The target is a hydrocarbon binding protein from Syntrophoarchaeum that contains a V4R domain. Its binding site is mainly helical, with nonpolar side chains flanked by charged ones, and the binder is a 63-residue miniprotein. All structures and binding effects here are predicted by computation; none is measured in a laboratory.

Target sequence: MLELYGSGLLLKTLMDVVADVCGPKEANRIAYKAGEEIGARVTDKLLPETDPEKALRTLAEYVRPYLYIQVKRKKESGGVTEFEVSYPRCMIRTISRGAVPGPLCRAKAGWIESALMGMTGLQVKMETDRIQADKNICYGRIIFG

Starting binder: NFYDKFEERIKNLPDVSEEEKKRFLKSWKKIKKKILKIFKESEEAYKKPGFFIELMKEIVSLL

Each design is made from the baseline, the best binder so far, and compared with it. Its replacements carry forward only if it becomes the new baseline.

What happens with Phe6 to Gln, Pro49 to Phe and Lys57 to His? Binder Phe6, in helix 1, rests on target Thr13, Leu14 and Val17. In helix 4, Pro49 meets target Arg29 and Ile30, while Lys57 forms a salt bridge with target Glu37 and touches Ile38.

Result: Predicted binding is reduced, and the binder cannot be placed reliably. Losing an aromatic ring from a nonpolar patch may contribute, but the replacements cannot be judged separately.

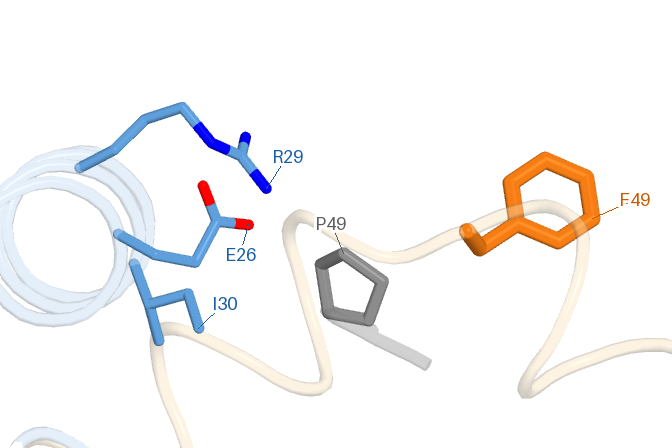
Pro49 to Phe, laid onto the baseline pose near target Glu26, Arg29 and Ile30, with the old side chain gray, the new one orange and target residues blue. The close-ups each come from a single predicted structure, whose polar contacts are dashed; the text counts only contacts that most of the models share.

How do Pro14 to Phe and Phe52 to Ser fare? The backbone of binder loop residue Pro14 hydrogen-bonds to target Arg97, and Phe52, in helix 4, lies against target Val18, Cys22 and Ile30.

Result: This is expected to be a weaker binder, with no dependable binding geometry. Serine is probably too small and polar for that patch, though removing proline could also loosen the loop.

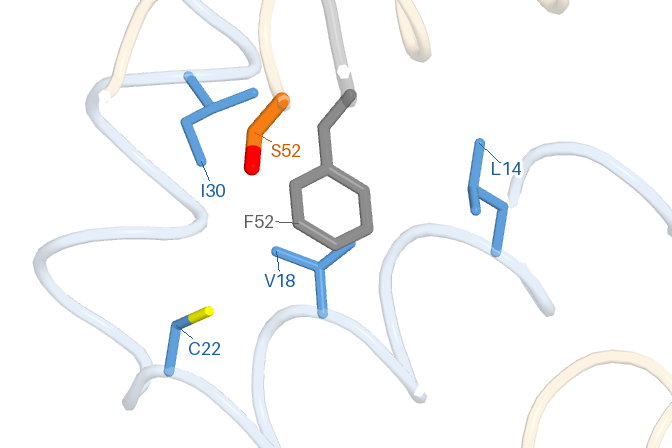
Phe52 to Ser, with target Leu14, Val18, Cys22 and Ile30.

What does Val60 to Tyr do? This binder residue in helix 4 contacts target Leu11 and Ile38.

Result: Predicted binding is essentially unchanged, so the baseline stays. The binder shifts, leaving tyrosine just grazing target Leu4. Binder Phe52 loses target Val18 and Ile30, while Tyr46 and Lys47 reach target Val21 and Cys22. The ring seems to be accommodated by trading contacts.

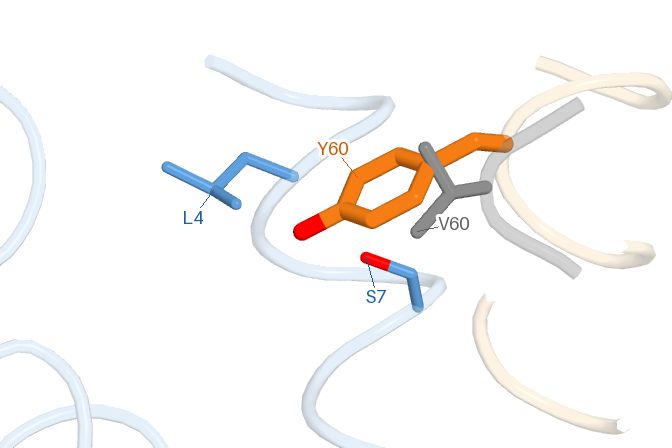
Val60 to Tyr, with the old binder laid onto the new pose, near target Leu4 and Ser7.

What about Ile53 to Glu? Binder Ile53, in helix 4, leans on target Lys33 and Ala34.

Result: Predicted affinity is about the same, and isoleucine stays. Glutamate forms salt bridges with target Arg29 and Lys33 and touches Ile30, but binder Met56 loses target Leu14 and Met15. Charge pairing may merely offset the lost packing.

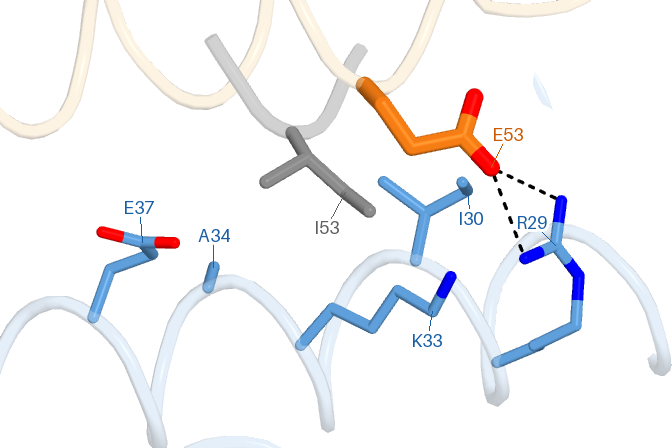
Ile53 to Glu, with target Arg29, Ile30, Lys33, Ala34 and Glu37.

What follows from Phe2 to His and Ile10 to Thr, both in helix 1? Binder Phe2 covers target Leu14 and Val17, and Ile10 brushes target Leu10 and Thr13.

Result: The pair is expected to hurt, and no trustworthy pose emerges. Both replacements add polarity opposite a largely nonpolar surface, so either could be responsible.

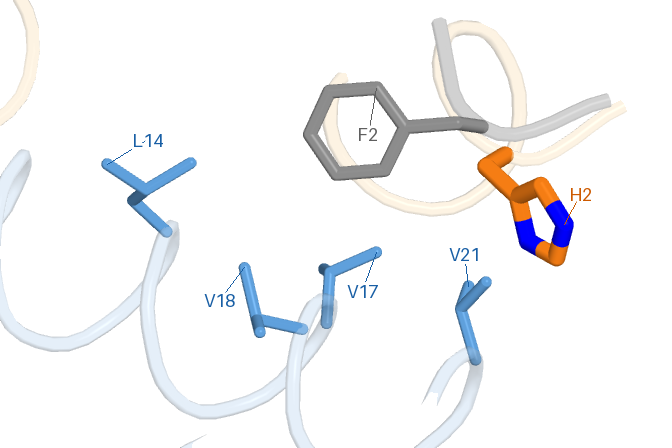
Phe2 to His, laid onto the baseline pose near target Leu14, Val17, Val18 and Val21.

How does Arg9 to Phe affect the binder? This helix 1 arginine makes salt bridges with target Asp16 and Asp20.

Result: Predicted affinity decreases, and the binder's placement becomes uncertain. Phenylalanine cannot pair with the aspartates, which suggests that the positive charge helps position helix 1.

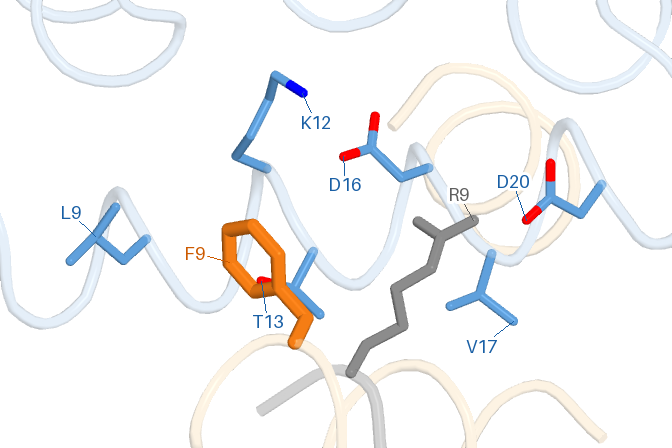
Arg9 to Phe, laid onto the baseline pose near target Thr13, Asp16, Val17 and Asp20.

What comes of Phe24 to Met, Lys57 to Leu and Ile59 to Val? Binder Phe24, in helix 2, sits on target Gly6, Leu9 and Leu10. Lys57 pairs with target Glu37 and touches Ile38, and Ile59, also in helix 4, meets target Leu10, Leu11 and Leu14.

Result: Predicted binding is improved, making this the baseline. Met24 keeps target Leu9 and Leu10, Val59 keeps Leu10 and Leu11, and Leu57 lies against Glu37 and Ile38. Binder Phe6 also reaches target Leu10. Smaller nonpolar side chains may let the helices settle better. No replacement earns individual credit, but the Glu37 salt bridge appears dispensable.

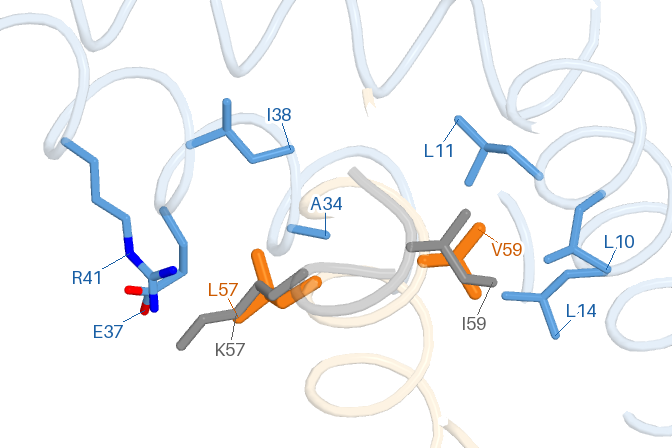
Ile59 to Val and Lys57 to Leu, with target Leu10, Leu11, Leu14, Glu37 and Ile38.

How does the binder respond to Val16 to Arg, Met24 to Ile and Leu63 to Met? Its loop residue Val16 skims target Leu9 and Arg97, and Met24 contacts target Leu9 and Leu10. Terminal Leu63 touches target Leu4 and Ser7, with a backbone hydrogen bond to Tyr66.

Result: Predicted affinity is lower. Ile24 keeps the same partners, Met63 adds packing with target Tyr66 and Met91, and Arg16 hydrogen-bonds to target Tyr5 and the Ile95 backbone. However, Arg16 sits near the like charge of target Arg97, which loses its bond to binder Pro14. Repulsion may outweigh the gains.

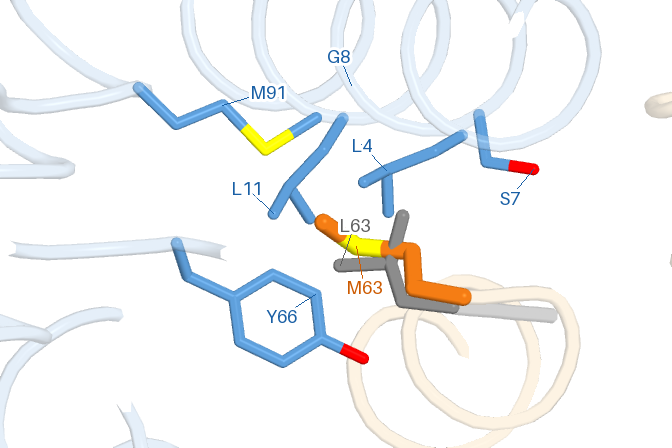
Leu63 to Met, with target Leu4, Ser7, Tyr66 and Met91.

What is the effect of Lys5 to Leu? In helix 1, binder Lys5 only grazes target Val17 and Val21.

Result: The replacement is expected to help and joins the baseline. Leucine packs against target Val17, and binder Val59 reaches target Leu14, although the Pro14 bond to target Arg97 is absent. A nonpolar side chain probably suits these valines better than a charged one.

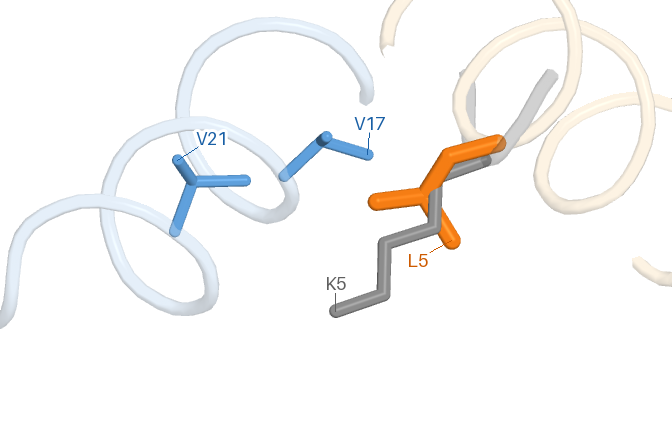
Lys5 to Leu, with target Val17 and Val21.

What happens with Phe52 to Tyr? The binder's ring here lies on target Val18, Cys22 and Ile30.

Result: Predicted affinity increases, and tyrosine enters the baseline. It keeps the same partners. Binder Leu13 gains target Leu9, while Leu5 and Ile10 lose target Val17 and Leu10, respectively. These contacts do not explain the hydroxyl's benefit.

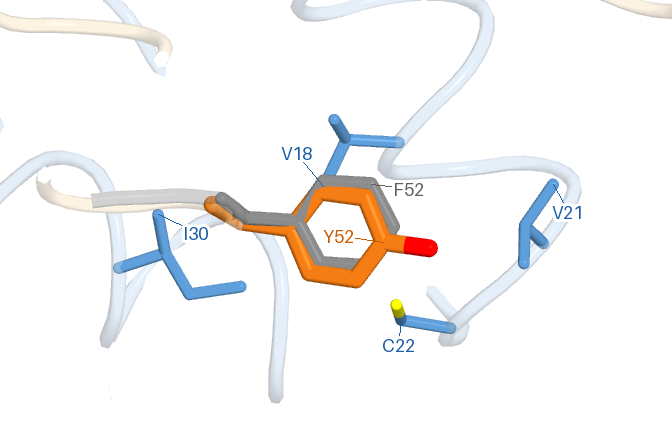
Phe52 to Tyr, with target Val18, Val21, Cys22 and Ile30.

How do Phe6 to Thr and Val16 to Tyr turn out? Binder Phe6 now spans target Leu10, Thr13, Leu14 and Val17, and Val16 touches target Leu9.

Result: This is expected to be a much weaker binder, without a reliable pose. As with glutamine earlier, position 6 loses its ring, a plausible cause, though tyrosine in the loop may share responsibility.

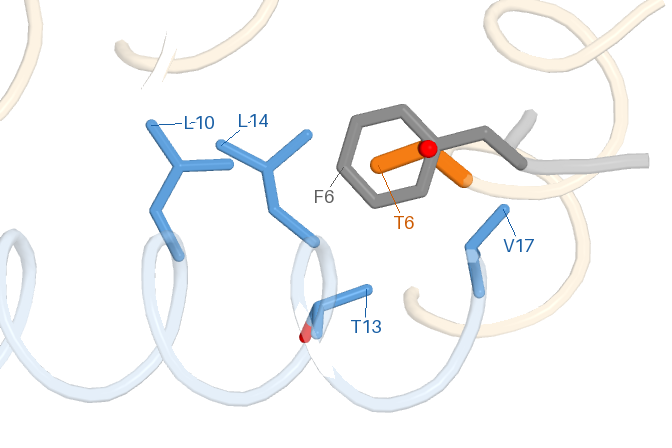
Phe6 to Thr, with target Leu10, Thr13, Leu14 and Val17.

What do Glu20 to Met and Leu63 to Tyr bring? Binder Glu20, in helix 2, is in faint contact with target Gly6, while Leu63 rests on target Leu4, Ser7 and Met91.

Result: Predicted binding is greatly reduced. Met20 packs against target Gly6, and Tyr63 exchanges target Met91 for Tyr66 and hydrogen-bonds to the Gly8 backbone. Binder Leu13 and Ile53 lose target Leu9 and Ile30, respectively, but other contacts form, leaving the size of the drop unexplained.

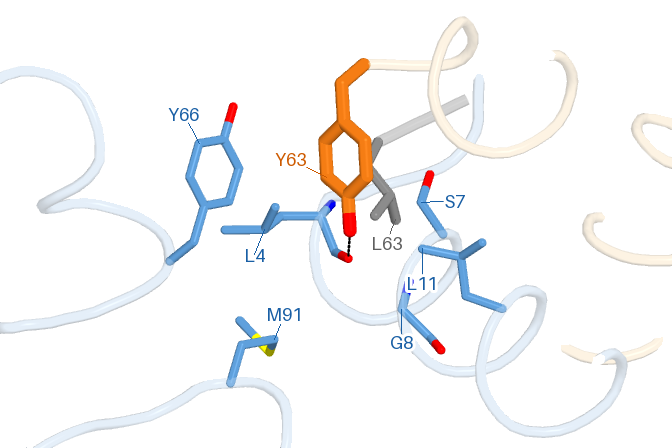
Leu63 to Tyr, with target Leu4, Ser7, Gly8, Tyr66 and Met91.

What about Phe6 to Trp with Arg23 to Phe? Binder Phe6 covers target Leu10, Thr13, Leu14 and Val17, whereas Arg23, in helix 2, hardly reaches target Glu3.

Result: Predicted affinity is higher, and both enter the baseline. Trp6 lies on target Leu10, Thr13 and Leu14 and hydrogen-bonds to Thr13, while Phe23 settles against target Glu3 and Gly6. Binder Phe2 gains target Val18 and Val21, and Arg9 gains a salt bridge to target Asp16. Tryptophan offers both a broad ring and a hydrogen-bond donor, and glycine leaves room for phenylalanine, so either may contribute.

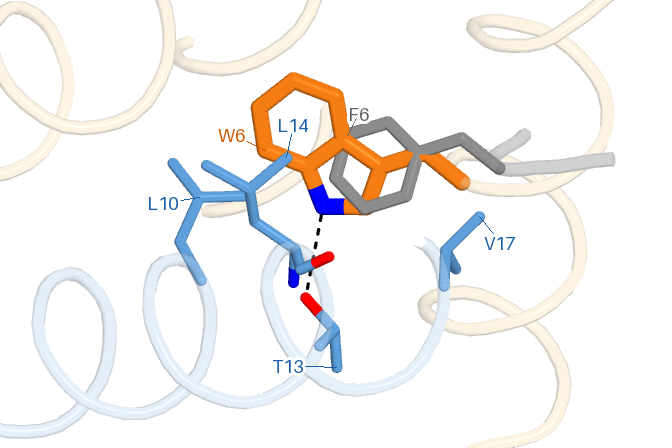
Phe6 to Trp, with target Leu10, Thr13, Leu14 and Val17.

How do Ile31 to Val and Ile53 to Leu compare with the baseline? Binder Ile31, in helix 2, brushes target Leu10, and Ile53 contacts target Ala34.

Result: The pair is expected to hurt badly. Val31 still brushes target Leu10 and Leu53 adds target Lys33, but binder Phe2 loses target Leu14, Val17 and Val18. These conservative replacements may alter how the binder's helices fit together, displacing helix 1.

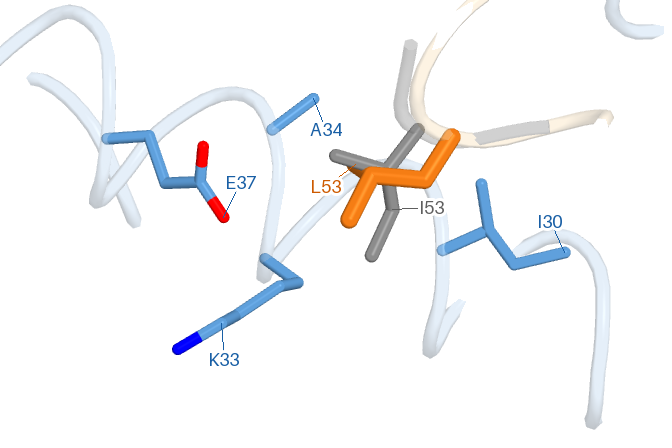
Ile53 to Leu, with target Ile30, Lys33, Ala34 and Glu37.

What follows from Phe23 to Leu and Leu63 to Phe? Binder Phe23 meets target Glu3 and Gly6. Leu63 touches target Ser7 and Met91, and its backbone hydrogen-bonds to Tyr66.

Result: Predicted affinity decreases sharply. Leu23 scarcely reaches target Gly6, and Phe63 adds target Leu4 and Gly8 but lacks the Tyr66 bond. Binder Phe2 loses target Leu14, Val18 and Val21. Less cover at 23 or extra bulk at 63 could be unseating the binder.

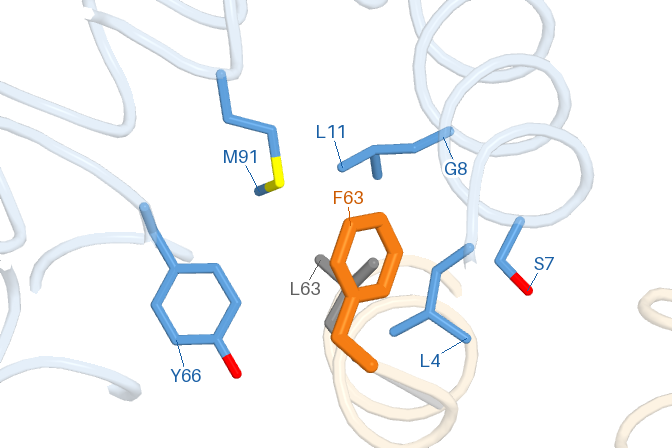
Leu63 to Phe, with target Leu4, Ser7, Gly8, Tyr66 and Met91.

What does Asp15 to Gly do? This binder loop residue makes only glancing contact with target Arg97.

Result: Predicted affinity is far lower. Glycine's backbone hydrogen-bonds to target Arg97, but binder Trp6 loses its bond to target Thr13, Arg9 its bridge to Asp16, and Phe2 its contact with Val18. A more flexible loop may hold helix 1 less well, and any attraction between the aspartate and Arg97 is gone.

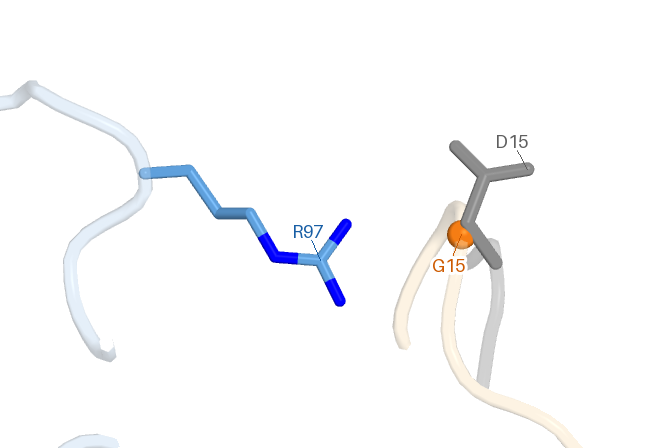
Asp15 to Gly, with target Arg97.

What comes of Phe23 to Tyr, Ser27 to Asn and Leu57 to Asn? Binder Phe23 rests on target Glu3 and Gly6, Ser27 in the same helix skims target Leu10, and Leu57 lies against target Glu37 and Ile38.

Result: This is expected to be a far weaker binder. Tyr23 keeps only target Glu3, Asn27 still skims Leu10, and Asn57 hydrogen-bonds to Glu37 but loses Ile38. Binder Glu20 also loses its packing and hydrogen bond with target Gly6. The new polar contact probably cannot repay the lost packing, though no replacement is isolated.

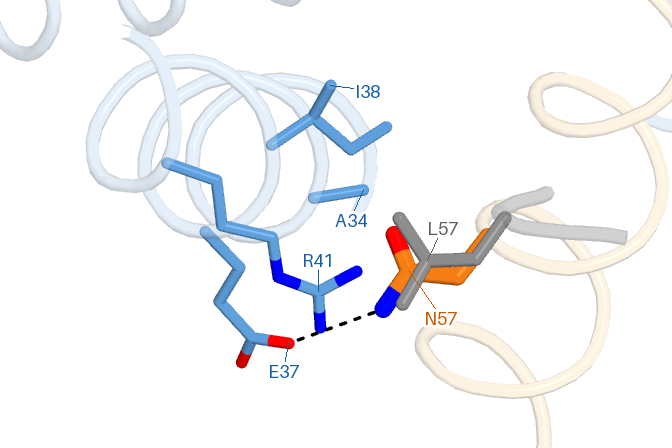
Leu57 to Asn, with target Ala34, Glu37, Ile38 and Arg41.

The best design is the baseline that combines Lys5 to Leu, Phe6 to Trp, Arg23 to Phe, Phe24 to Met, Phe52 to Tyr, Lys57 to Leu and Ile59 to Val. Its interface is modelled with confidence, and its predicted binding is greatly improved over the start.

Final binder: NFYDLWEERIKNLPDVSEEEKKFMLKSWKKIKKKILKIFKESEEAYKKPGFYIELMLEVVSLL

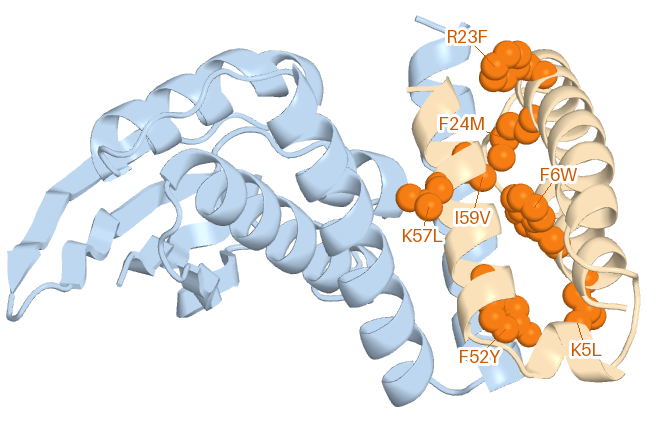
The final complex, with the target pale blue, the binder pale orange and side chains that differ from the start as orange spheres.

The predictions favor nonpolar cover along the target helix from Leu9 to Val21. Binder aromatics supply much of it: Phe2 on target Leu14, Val17, Val18 and Val21, Trp6 on Leu10, Thr13 and Leu14, and Tyr52 on Val18, Cys22 and Ile30. Binder Met24, Leu55, Met56, Leu57, Val59 and Val60 extend the cover to target Leu9, Leu11 and Ile38, and Phe23 lies over target Gly6. At the margins, the predictions favor leucine at binder position 5, arginine at 9 facing target Asp16 and Asp20, and aspartate over glycine at 15.

They argue against removing the charge at 9. Less certainly, since the replacements came in groups, they discourage polar substitutes for the rings at 2 and 6, serine at 52, a positive charge beside target Arg97, and larger residues at 63. New salt bridges or hydrogen bonds are not expected to help when they come at the cost of the central packing.